Q: What is the target, and where does the binder sit?

A: It is a PIN domain-containing protein from Cyanophyceae, possibly just one domain of it. The site is a mostly helical surface mixing nonpolar and charged side chains. All structures and binding outcomes here are computed, not measured.

Q: The target sequence is: MLQKVIVDTSVLVASIDQSERHHTWVVQQLEQMEPPLLTCEAVISETWFLLGRVRGAREAFLPYLEQEQLQVVFSLESEIASVLALMKRYESVPASLADAELVRMAELYPRSSVFTLDSDFQIYRKYRDIPIPLIFPSV

The starting design, an 81-residue minibinder and our first baseline, is: SAEEEFLELAKTLLRVAMREFKDPELQEFLEKYRERLESEEDAEEFLEAFRRFLEGRDPRAGQFLAAAESLLERARRRRAQ

This is the structural model for those sequences.
């Protein structure tokens, strides 16, 4: 079993917004996981932005940070060249800044999976050519 | 060269920001610099202006602010050597 779970924006939003298609599945997956889940500031910023459209959702998100459910373990300062190189590599997808940070995190944590609802993660590769282990809903 | 890499990273950041943000004011700011990035000094000027422009705006702007700050720090460290 992989020991670290890296979480993206789609999962965090779906975990809080009950109207999301995969809400129930995401909550069930989270119940089976041991905190903290790993993430980056770009994901936090995107999540905060998107939750602004849902009444009360931002307040529901704050405990994730305060109660050690999420841990921001990524230094954009030290990784900026790698991140922007990934964005250039995947510009045709296109990869967002958050996507590139998560791909780089998958490289930095070799015993990890990315928990995502975004099928673009099936395209991204770590170390140029290795598929990223995903926690992703079945068809 | 390190200078050429820095310039290319700044150009990449500009292109990504133009793609990810729909804010007309931000688009106008980014267009002002789009054709002006020809040197490391141009890139530093852009990144400094971009950082100041982003403060206190859209929450997603924070990730781009952090990226701009990181590129500026790389340039400062290189020049201090």
């Amino acid at each position: 079993m992989l020991q670290k779970v890296i979480v993206d924006t789609s999962v965090l939003v779906a975990s809080i917004d009950q109207s999301e298609r995969h809400h129930t599945w995401v909550v069930q997956q989270l119940e089976q996981m041991e905190p903290p889940l790993l993430t980056c500031e770009a994901v936090i910023s995107e999540t905060w932005f998107l939750l602004g459209r849902v009444r009360g959702a931002r307040e529901a998100f704050l405990p994730y940070l305060e109660q050690e459910q999420l841990q921001v373990v990524f230094s954009l300062e030290s990784e900026i060249a790698s991140v922007l190189a990934l964005m250039k590599r995947y510009e045709s997808v296109p990869a967002s800044l958050a996507d590139a940070e998560l791909v780089r995190m998958a490289e930095l944590y070799p015993r990890s999976s990315v928990f995502t609802l975004d099928s673009d993660f099936q395209i991204y590769r770590k170390y140029r050519d290795i598929p990223i282990p995903l926690i992703f809903p079945s068809v | 060269s390190a200078e050429e890499e820095f310039l290319e990273l700044a150009k990449t950041l500009l292109r990504v920001a133009m793609r990810e943000f729909k804010d007309p004011e931000l688009q106008e700011f980014l267009e002002k610099y789009r054709e002006r990035l020809e040197s490391e000094e141009d890139a530093e000027e852009f990144l400094e202006a971009f950082r100041r422009f982003l403060e206190g705006r859209d929450p997603r702007a924070g990730q781009f602010l952090a990226a701009a700050e990181s590129l500026l720090e790389r340039a400062r460290r290189r020049r201090a050597q």

How do they meet?

A: Through the binder's helices 1 and 4. Helix 1 lies against target A81, L84 and M87, while helix 4 reaches A42, F49, E77, I80 and L97, among others.

Q: The first variant combines E20Q and Q63L. Binder E20 touches target S96 and hydrogen-bonds to the L97 backbone, near the like-charged E46, while binder Q63 rests on target A42. What is this likely to do to binding?

A: Likely diminish it. The variant has no reliable pose, so there are no new contacts to interpret, and neither edit can be singled out.

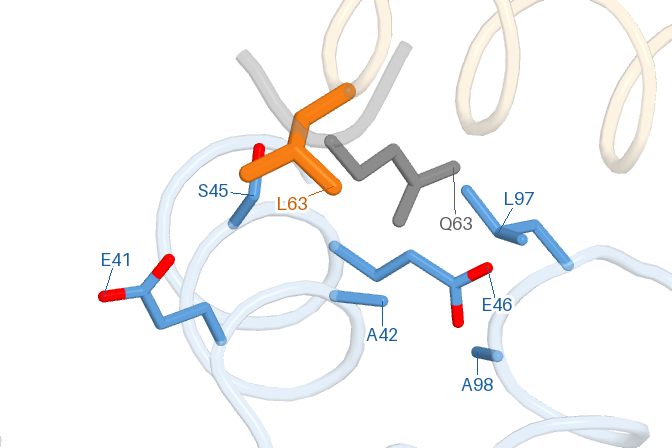
Q63L is shown near target A42, E46 and L97, with the old side chain gray, the new one orange and target residues blue. These views use one predicted model apiece and draw its polar contacts as dashes; a bond that most other predictions lack is treated as absent in the text.

Q: Next come E5K and E20L. Binder E5 only grazes target A81, and E20 has the contacts just described. Does predicted binding improve on the baseline?

A: No, it declines, again without a dependable placement. Both variants replace E20, which may matter in this starting pose, but each carries another edit too.

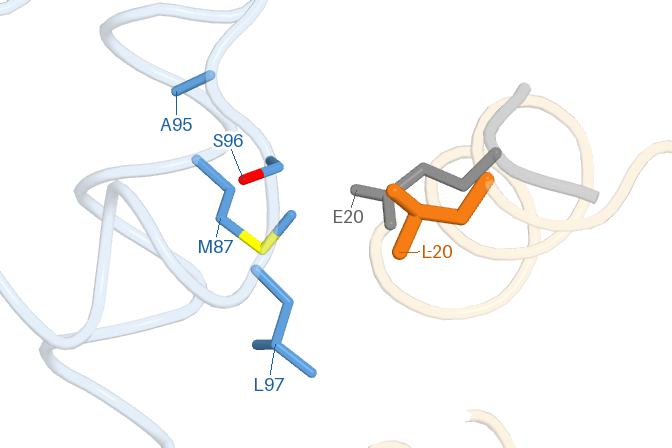
E20L, laid onto the earlier design's pose, is shown with target M87, S96 and L97.

Q: Now F64Y with S70A. Binder F64 leans on target L97, and binder S70 contacts target E77 and I80, hydrogen-bonding to the E77 backbone. Is predicted binding up, down or flat?

A: Up, by a lot, and this becomes the baseline. Y64 brushes target M87 and L97, A70 sits on I80, and binder E20 loses its contacts, including the close approach to target E46. Alanine favors helices and may suit the nonpolar I80 better than serine, though the edits share the credit.

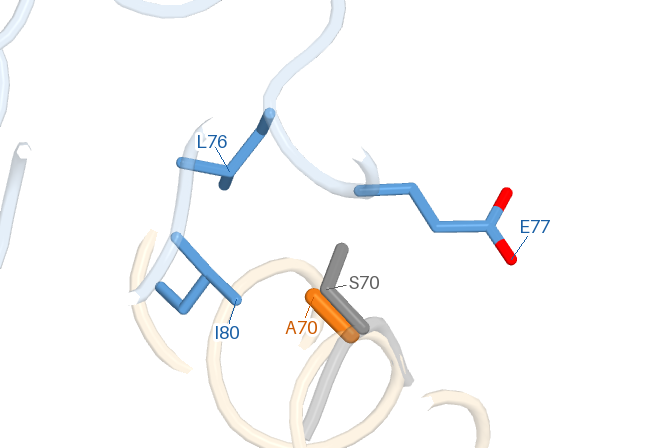
S70A is shown with target L76, E77 and I80.

Q: If Q63L alone goes into this baseline, where Q63 still touches target A42, is the complex more or less stable?

A: Less stable, by prediction. Leucine also reaches A42, so the contacts don't explain the loss. Glutamine's polar end may suit a spot near target S45 and E46.

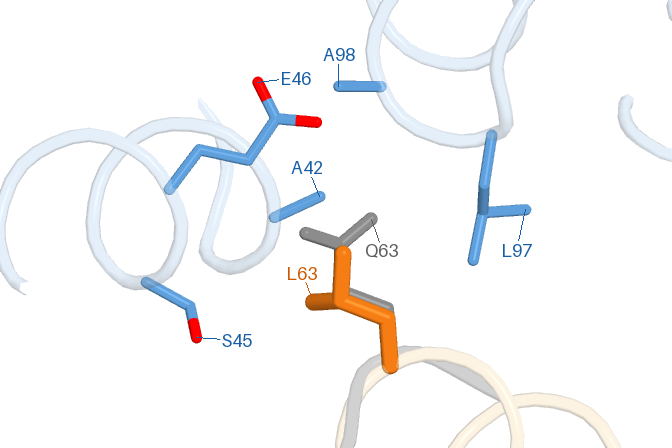
Q63L is shown with target A42, S45, E46 and L97.

Q: Binder E73 lies against target E77, and both are negative. What is E73A likely to do to binding?

A: Likely enhance it, and the edit is kept. A73 still touches target E77, and the binder's R77 now joins it there. Removing the repulsion between two acids is the probable reason.

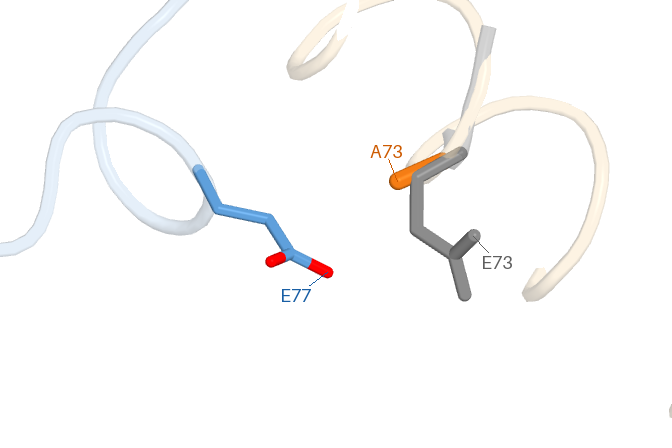
E73A is shown beside target E77.

Q: Take A61I with Q63T. Binder A61 has no lasting target contact, and Q63 sits on target A42. Is binding expected to improve?

A: No, it is expected to decline sharply. I61 stays off the target, T63 keeps A42, and binder D58 picks up target F49. Those contacts offer little explanation, but both new side chains branch next to the backbone, which could strain helix 4.

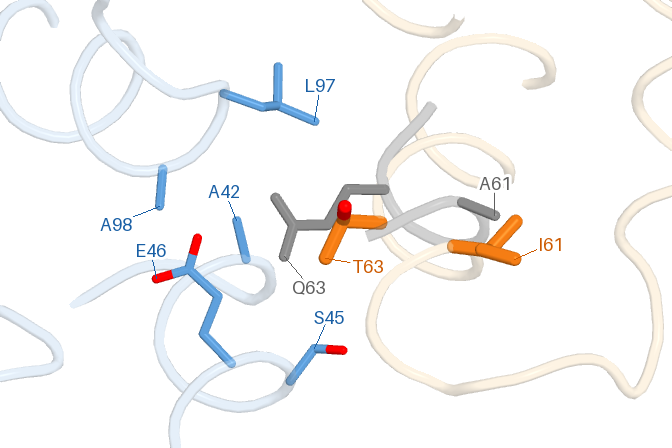
Q63T and A61I are shown with target A42, S45, E46 and L97.

Q: What about R19Q with A67L? Binder R19 now forms a salt bridge with target E91, and binder A67 skims target L76, I80 and L97. Up, down or flat?

A: Far down, in the prediction. Q19 touches E91 without the salt bridge. L67 presses on target L76, I80, L84 and L97, but binder A70 loses I80 and binder L71 loses L84. The lost charge could be responsible, as could a bulky leucine wedging its neighbors away.

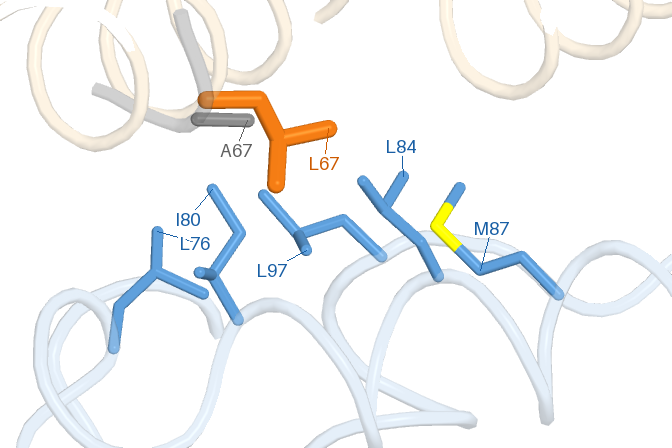
A67L is shown among target L76, I80, L84 and L97.

Q: Binder A70 nestles against target L76, E77 and I80, and binder L71 covers target I80 and L84. Would A70Q with L71G make the complex more or less stable?

A: Much less stable, as modelled, with no trustworthy pose. Glutamine may crowd a snug spot, while glycine removes a nonpolar side chain and tends to loosen a helix.

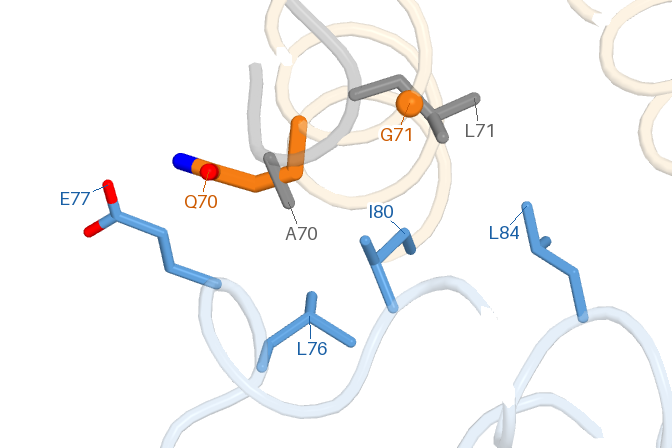
A70Q and L71G are shown with target L76, E77, I80 and L84.

Q: Then T12E with A67I. Binder T12 touches target L84, and A67 lightly meets target L76, I80 and L97. What is the likely effect on binding?

A: Likely a large loss, and the binder's placement is uncertain. A charge beside L84 may be costly. Both variants that enlarge position 67 also fare badly, hinting at limited room, though neither isolates that edit.

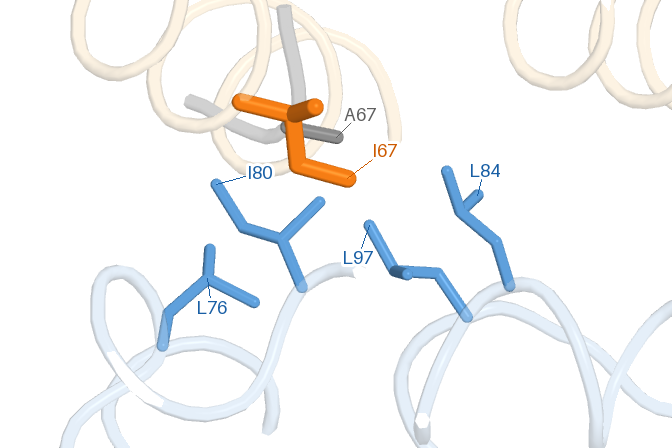
A67I is shown with target L76, I80, L84 and L97.

Q: Binder L13 also rests on target L84. Does L13I improve predicted binding over the baseline?

A: No, it falls steeply. I13 keeps L84, but contacts shift elsewhere: binder A70 loses target L76 and binder L71 loses I80, while binder E8 gains a salt bridge to target K88. The two side chains are the same size, so their different branching probably alters how the helices sit.

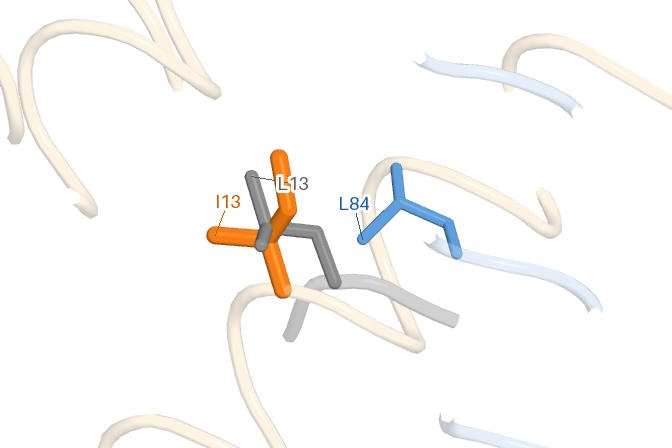
L13I is shown beside target L84.

Q: Consider R15K with R74V. Binder R15 packs against and forms a salt bridge with target E91, near the like-charged K88. Binder R74 grazes target I80 and A81. Up, down or flat?

A: Down, as computed. K15 retains the salt bridge without the packing, and V74 only brushes target E77. Valine's weaker preference for helices might contribute, but the cause is unresolved.

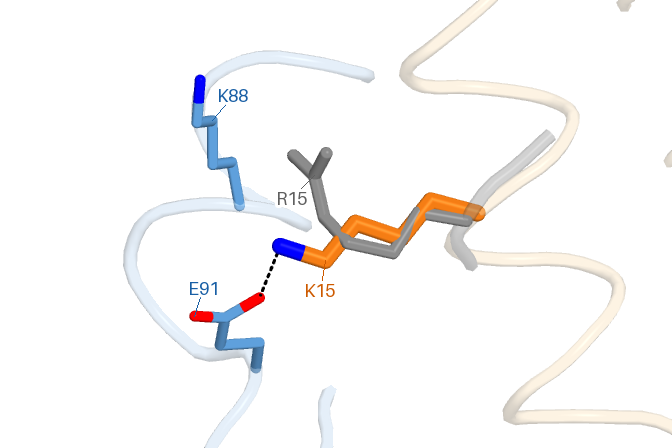
R15K is shown with target K88 and E91.

Q: With T12I and R19K, where binder T12 touches target L84 and binder R19 pairs with target E91, is the complex more or less stable?

A: It is predicted to be more stable, and both edits enter the baseline. I12 contacts target L84 and K88, and K19 preserves the salt bridge. Isoleucine plausibly covers L84 and the carbon stem of K88 better than threonine, though its share cannot be separated from lysine's.

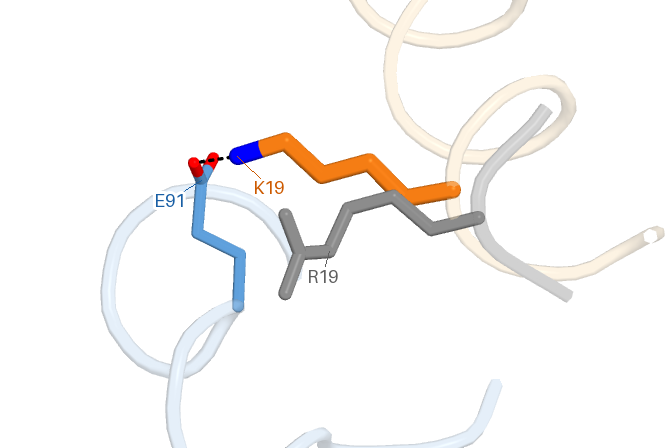
R19K is shown beside target E91.

Q: Binder L14 makes no consistent contact with the target. What is L14I likely to do to binding?

A: Likely diminish it. I14 stays off the target too, yet binder K19 loses its salt bridge to target E91. Altered packing within the binder may nudge helix 1.

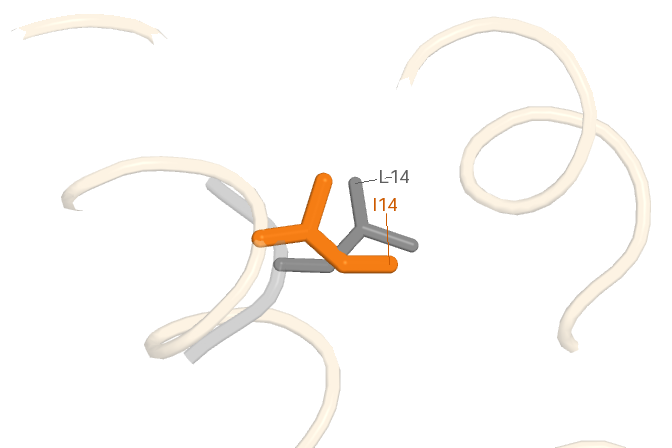
L14I is shown, with no target residue close enough to draw.

Q: Binder L65 has no regular target contact either. Does L65R improve on the baseline's predicted binding?

A: Yes, and it is carried forward. R65 makes no steady contact, so the interface doesn't explain the gain. Arginine may be more comfortable than leucine if this position faces solvent.

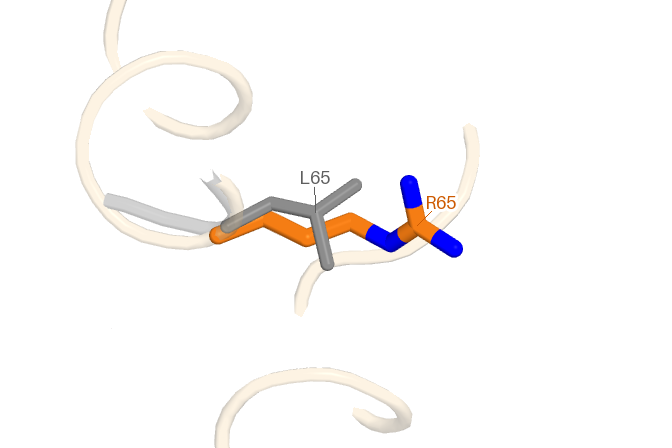
L65R is shown, with no target residue near enough to appear.

Q: Now P59F with L71H. Binder P59 touches target F49, and binder L71 lies on target I80 and L84. Up, down or flat?

A: Well down, by prediction. F59 spreads over target S45, E46 and F49, but H71 keeps only L84, and binder I12 loses L84. Histidine may be a poor fit for this nonpolar patch, or losing proline may disturb the start of helix 4.

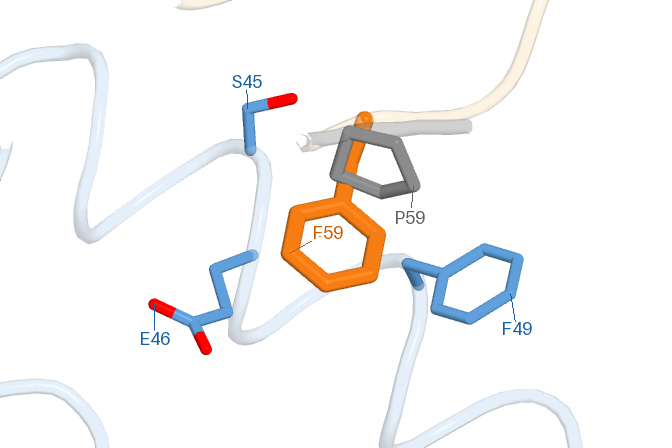
P59F is shown with target S45, E46 and F49.

Q: Binder R15 still pairs with target E91 while sitting near target K88. Would R15Q make the complex more or less stable?

A: About equally stable in the model, so the baseline stays. Q15 just grazes K88. Losing an attraction and a repulsion together may roughly cancel out.

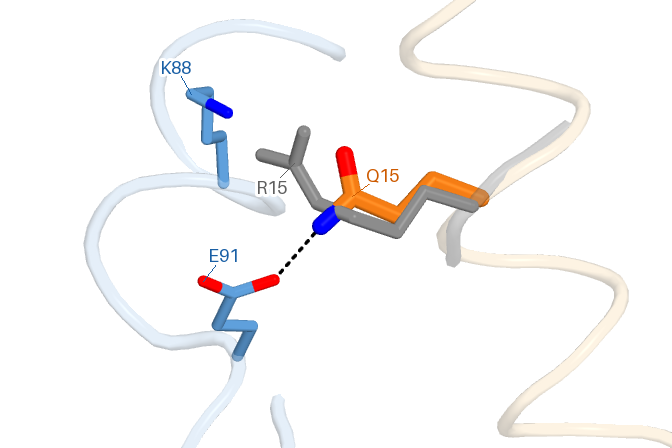
R15Q is shown with target K88 and E91.

Q: Take V16Q with A66F. Binder V16 rests on target M87, and binder A66 has a faint contact with target L76. What is likely to happen to binding?

A: It likely weakens. Q16 keeps M87 and adds a hydrogen bond to target E91, while F66 still scarcely reaches L76. The new bond may not repay putting a polar group against methionine, or the ring may add bulk with little useful contact.

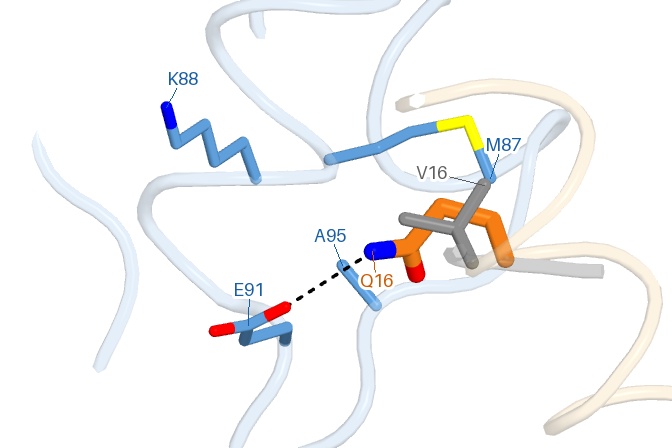
V16Q is shown with target M87, K88 and E91.

Q: Which design is best overall?

A: The baseline carrying T12I, R19K, F64Y, L65R, S70A and E73A. It is predicted to bind far better than the start, with a confidently modelled interface.

Its sequence is: SAEEEFLELAKILLRVAMKEFKDPELQEFLEKYRERLESEEDAEEFLEAFRRFLEGRDPRAGQYRAAAEALLARARRRRAQ

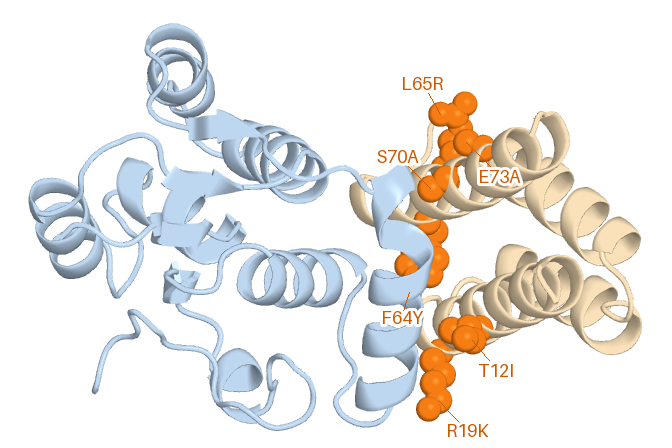
The final complex is shown with the target pale blue, the binder pale orange and side chains that differ from the start as orange spheres.

Q: What does this target want from a binder?

A: The predictions favor nonpolar cover of target L76, I80, L84 and M87. Binder L9, I12, L13 and V16 supply it from helix 1, and A70 and L71 from helix 4, with small residues apparently suiting 67 and 70. Binder P59, Q63 and Y64 extend the interface to target F49, A42 and L97, respectively, and glutamine is preferred to leucine at 63.

At the edges, they favor positive partners for the target's acids, binder K19 for E91 and binder R77 for E77, with alanine at binder 73. The charge at binder 15 appears dispensable, and away from the interface arginine is preferred to leucine at 65.

They argue against an acid facing target E77 and against isoleucine at binder 13 or 14. Less certainly, since these edits come in pairs, they disfavor bulk at 67 or 70 and polar replacements at 12, 16 or 71. Extra contacts at one position are no guarantee of better predicted binding, particularly when neighbors lose theirs.